The target, a Cyanovirin-N domain-containing protein from Teratosphaeriaceae, had this sequence: MHFTTPTLLLALAATLNASAIPSFTTILPPSALLAADYPNAVHCGQKNPAVNMAIDNFCNRENGHGQLANNLTIGTPWARNGVTHDGFRVSITGPNCPGNSRWVPAEYCNAQFHYLCAVRGGPMGAGEMEFGASGCQEWKIERL

The starting design, an 84-residue minibinder, had this sequence: SREERKKELTERLERLAEELIETFDIYEKIQDAYYLVEAKMEEGDKKRKRKLEELSEMMSDLREIMNEIQAQIREVKRQLRELD

The site combined a strand running from target R102 to P105, helical residues including P30, L34, Y38, E107 and Y108, and loops around N70 and N100. The binder's first helix laid L20, I21 and F24 against the nonpolar part of this surface and paired E28 and D32 with target R102. Its second helix brought Q70, R74 and K77 to the polar patch around target N70, E107 and D37.

All structures and binding effects described here were computed, and would need experiments to confirm them. Each variant carried one or two swaps in the binder and was compared with the working design, the best sequence up to that point.

L80M was predicted to make binding no different. Leucine had rested against target Y38, whereas the more flexible methionine only grazed it. Binder R81 and D84 also touched that tyrosine, which may have made the leucine's contribution dispensable. The starting sequence remained the working design.

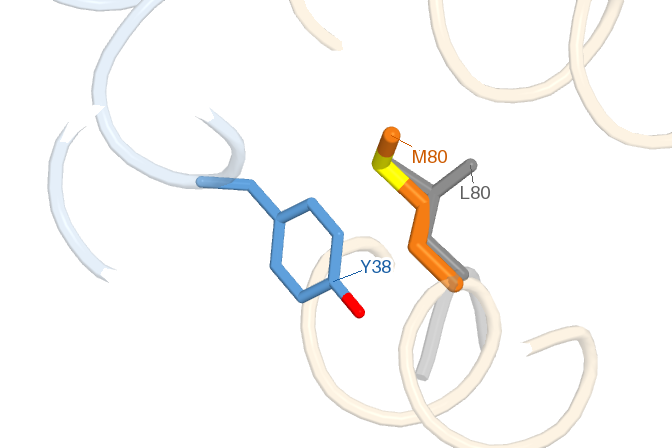
L80M beside target Y38, with the old side chain in gray, the new one in orange and target residues in blue. These views use one predicted model apiece and draw its polar contacts as dashes; some don't hold up in repeat predictions, and the text doesn't count them.

For the E18K variant, predicted binding persisted essentially unchanged. Neither glutamate nor lysine made lasting contact with the target, so the charge reversal apparently had little to act on. New contacts elsewhere, with target L9, L12 and L16, brought no clear benefit, and the swap was dropped.

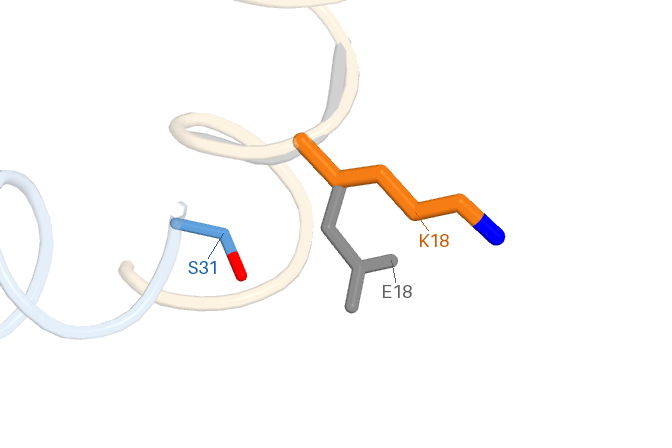
E18K with target S31, the old binder superimposed on the new pose.

Under D32N and E38Q together, modelled binding was about the same. Both swaps replaced an acid with a neutral amide, and the binder shifted. At position 32, the salt bridge to target R102 became a hydrogen bond, possibly an adequate substitute, and the asparagine also met target I21. Position 38 lost a glancing contact with target N100. Neither swap was kept.

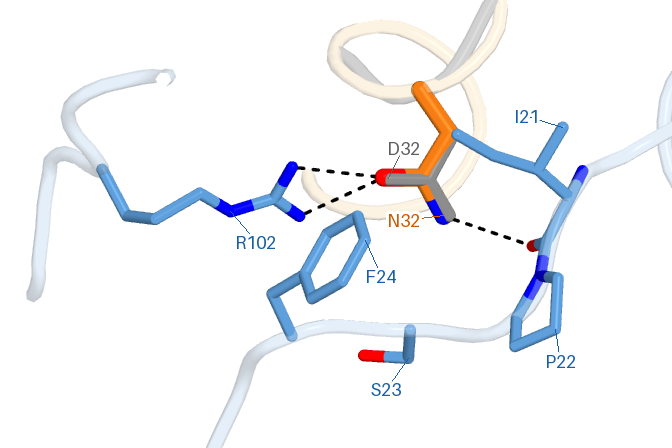
D32N with target I21 and R102, the old binder superimposed on the new pose.

Two swaps, A17I and F24N, were made to the binder, and the computed outcome was no real change. Isoleucine touched target L34 as alanine had. Phenylalanine had spanned target W103, V104, P105 and Y108, while the smaller asparagine reached only P105 and Y108. Packing on target D37 and Y38 also thinned. The contacts did not explain why these losses cost so little, and the working design stayed as it was.

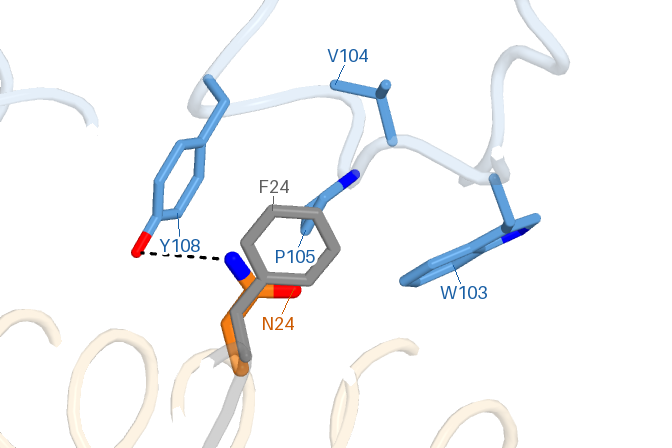
F24N beside target W103, V104, P105 and Y108.

Edited by Q70M, the binder was expected to bind less strongly. Glutamine had hydrogen-bonded to the backbone of target N70, A106 and E107. Methionine lay against the same residues and P105, but had no amide to make those bonds. A long nonpolar chain may have fitted poorly among these polar backbone groups, and the swap was rejected.

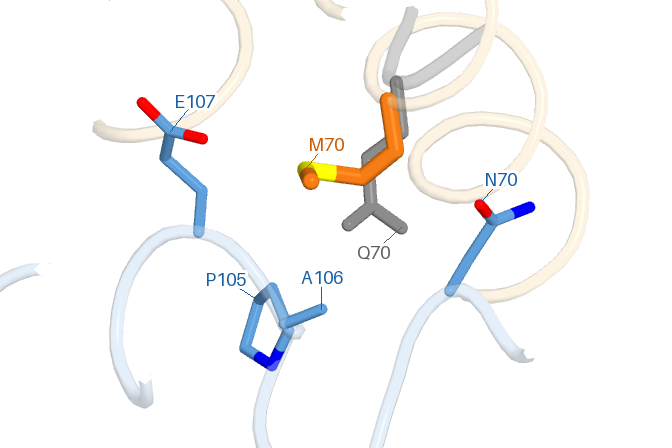
Q70M with target N70, P105, A106 and E107, the old binder superimposed on the new pose.

E28W with Q70W made predicted binding far weaker. Tryptophans replaced both an acid paired with target R102 and the glutamine bonded to the target backbone. No reliable pose emerged, so the new contacts could not be read. Crowding by the large rings was plausible, but neither swap could be singled out, and both were discarded.

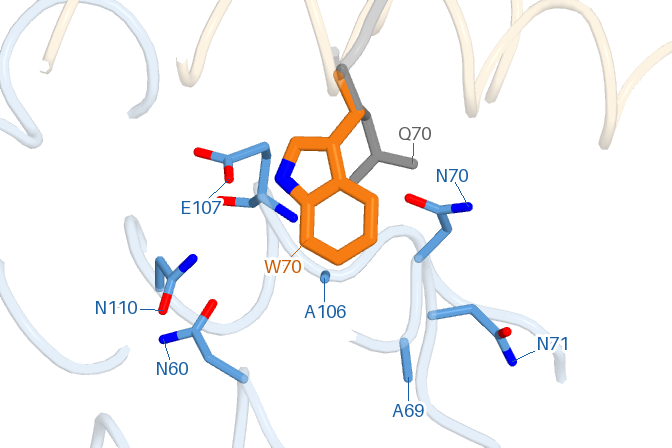
Q70W near target N70, A106 and E107, the variant superimposed on the earlier design's pose.

For the E14L and Q70V variant, computed binding held roughly steady. Position 14 just brushed target A35 before and after. Valine gave up the glutamine's backbone bonds and touched only target N70, but the binder shifted, and its N67 and R74 found new hydrogen bonds to target N70, N71 and N60. A short side chain may have left room for this compensation, which suggested that the glutamine's bonds were not indispensable. The pair was not adopted.

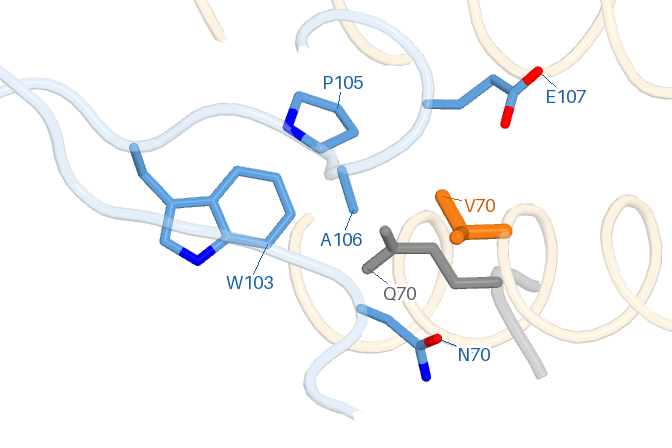
Q70V among target N70, W103, P105, A106 and E107.

Under F24L and R63N, predicted binding was far worse. Leucine retained target W103 and P105 but lost V104 and Y108, while position 63 still touched W103. The pose moved, separating binder L20 from target Y108 and binder Q31 from target R102. Since an earlier variant had tolerated asparagine at 24, losing the aromatic ring was an insufficient explanation. R63N, the leucine's shape or their combination could have been responsible, and neither swap was kept.

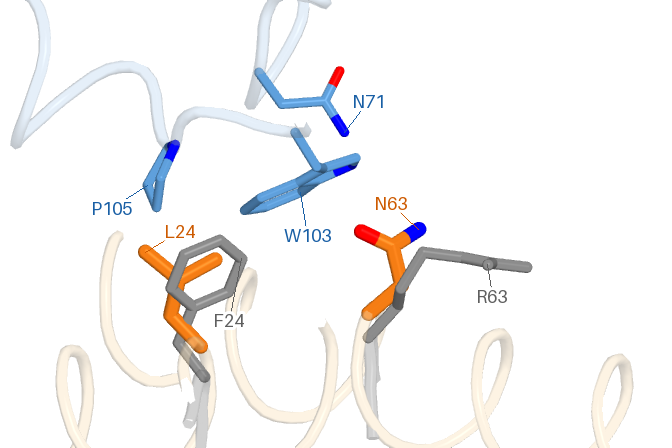
F24L and R63N with target N71, W103 and P105, the old binder superimposed on the new pose.

The binder was given the swap R81F, and the modelled outcome was no appreciable change. Arginine and phenylalanine both lay against target Y38. Each offers a flat group that can rest on a tyrosine ring, so packing seemed more relevant here than charge. Arginine stayed in the working design.

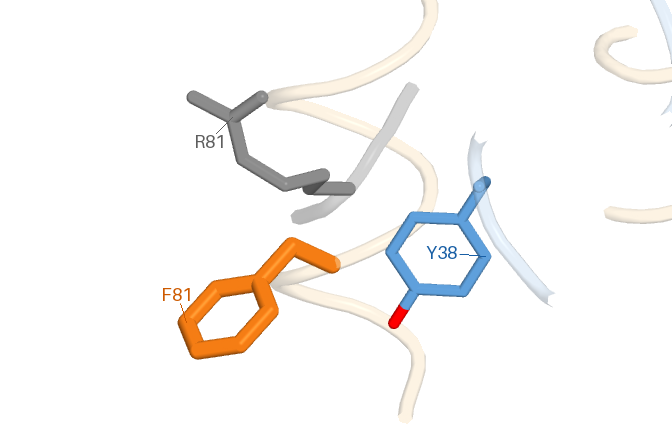
R81F against target Y38.

With Y27H and Q31E, the binder was predicted to bind more strongly. Histidine preserved tyrosine's packing on target W103. Glutamate kept glutamine's contact with target R102 and its hydrogen bond to the W103 backbone, and added a salt bridge to R102. Nearby, binder E28 and Y35 gained hydrogen bonds to target R102 and S101. The extra acid beside the arginine was an appealing explanation, although neither swap was tested alone. Both entered the working design.

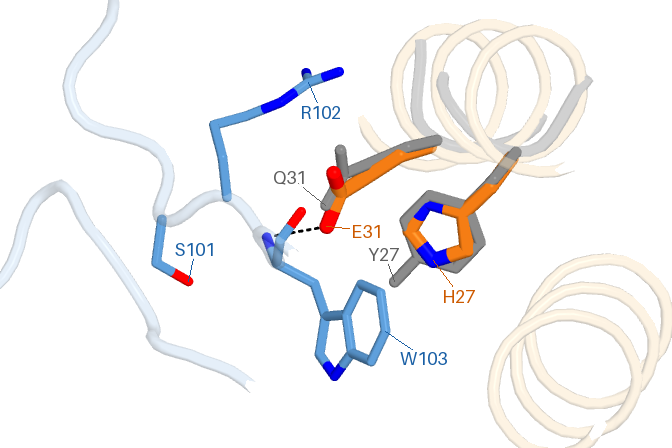
Q31E and Y27H with target S101, R102 and W103, the old binder superimposed on the new pose.

E28P with L62I made computed binding weaker. Proline preserved a backbone hydrogen bond with target R102 but lost the salt bridge, and isoleucine lost leucine's contact with target L12. Binder F24 also slipped off target V104. Proline tends to distort helices and isoleucine's branching changes their packing, so either could have contributed. Both were rejected.

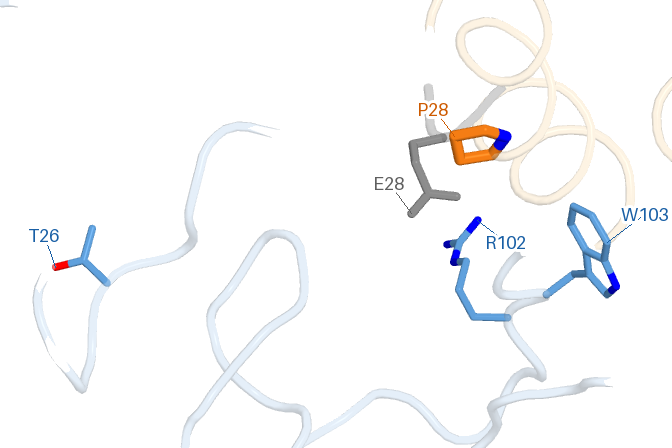
E28P near target T26, R102 and W103.

For F24N on its own, binding was expected to remain about the same. Asparagine again touched only target P105 and Y108, and the salt bridge from binder E28 to target R102 disappeared too. The contacts did not account for this tolerance, but the result reinforced the impression that the phenylalanine was less essential than it looked. With no gain from the swap, F24 stayed.

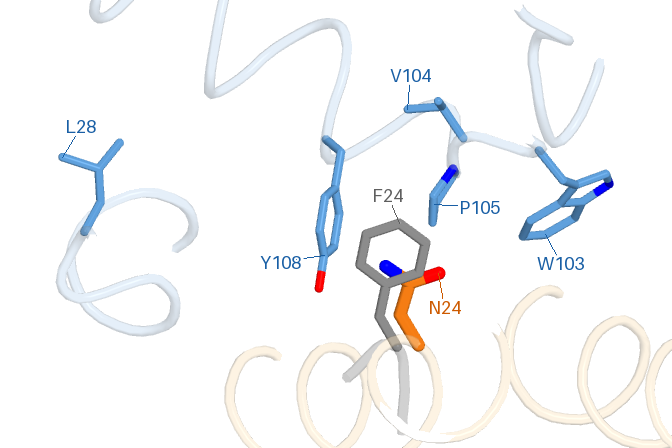
F24N near target L28, W103, V104, P105 and Y108.

Under I21V, modelled binding was better. Valine, one carbon smaller, kept the contacts with target P30 and S31 and let go of L34, while binder A17 gained contact with S31. Trimming the side chain may have let the two helices settle together more comfortably. V21 joined H27 and E31 in the working design.

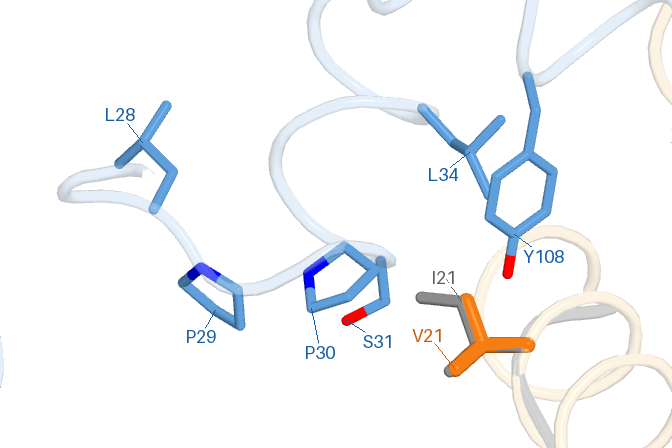
I21V beside target P30, S31 and L34.

The swap E28R was made, and the predicted outcome was little change. Glutamate had formed a salt bridge and a backbone hydrogen bond with target R102, whereas arginine hardly reached it. Binder E31 and D32 still supplied negative charge nearby, perhaps making a third acid redundant. This also argued against blaming the E28P variant's decline on the salt bridge alone. The swap was not retained.

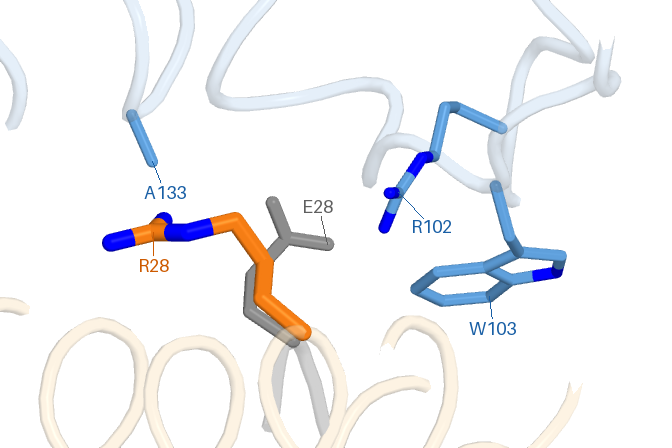
E28R near target R102, W103 and A133.

Edited by L20K, the binder was expected to bind far less strongly. Leucine had nestled against target L34 and Y108, and with lysine no dependable pose was found. Burying a charge means stripping away its water, a cost these two residues probably could not repay. Leucine was kept.

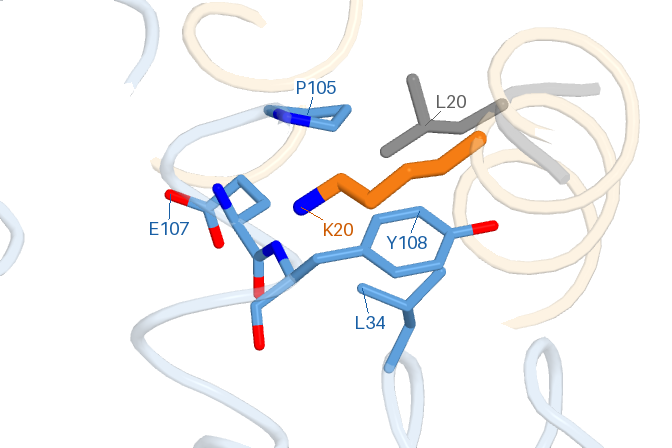
L20K near target L34, P105, E107 and Y108, the variant superimposed on the earlier design's pose.

L20Y with R81L made predicted binding weaker. Tyrosine kept target L34 and Y108 and reached P105 and E107 as well, while leucine at 81 still lay on target Y38. However, binder E31 and Y35 lost hydrogen bonds to target W103 and S101. The larger ring may have nudged the helix away from those partners, though R81L could not be excluded as the cause. Neither swap was adopted.

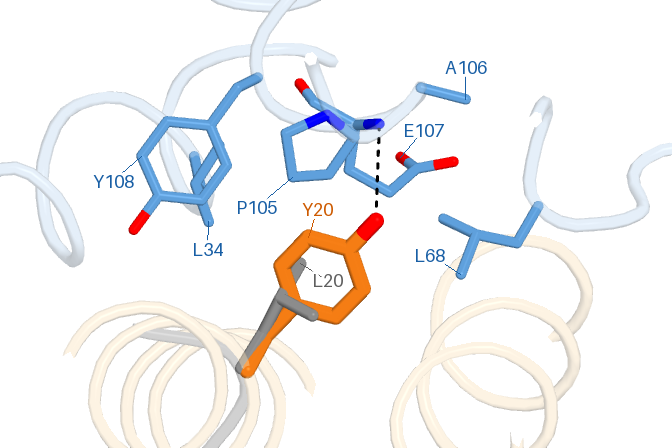
L20Y with target L34, P105, E107 and Y108, the old binder superimposed on the new pose.

The best design overall carried I21V, Y27H and Q31E. It had a confidently modelled interface and was predicted to bind far better than the start, with this sequence: SREERKKELTERLERLAEELVETFDIHEKIEDAYYLVEAKMEEGDKKRKRKLEELSEMMSDLREIMNEIQAQIREVKRQLRELD

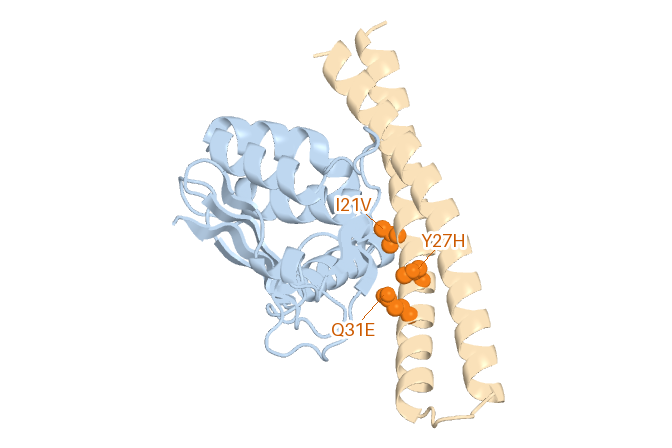
The final complex, with the target in pale blue, the binder in pale orange and the side chains that differed from the start as orange spheres.

For this target, the predictions favored moderately sized nonpolar side chains along the binder's first helix: leucine at 20 against target L34 and Y108, and valine at 21 against target P30 and S31. Further along, they favored histidine at 27 on target W103 together with glutamate at 31, one of three acids around target R102. On the second helix, glutamine at 70 suited the target backbone at N70, A106 and E107, although valine was tolerated in a shifted pose. Binder R74 and K77 complemented the target's acidic E107 and D37, but were never varied. Positions 18, 24, 80 and 81 each accepted a single swap without predicted gain.

The predictions argued against lysine at 20 and methionine at 70. They also disfavored the pairs E28W with Q70W, F24L with R63N, E28P with L62I, and L20Y with R81L, without showing which member was at fault. Overall, they favored modest changes that preserved the nonpolar packing at 20 and 21 and the polar bonds along target S101 to W103.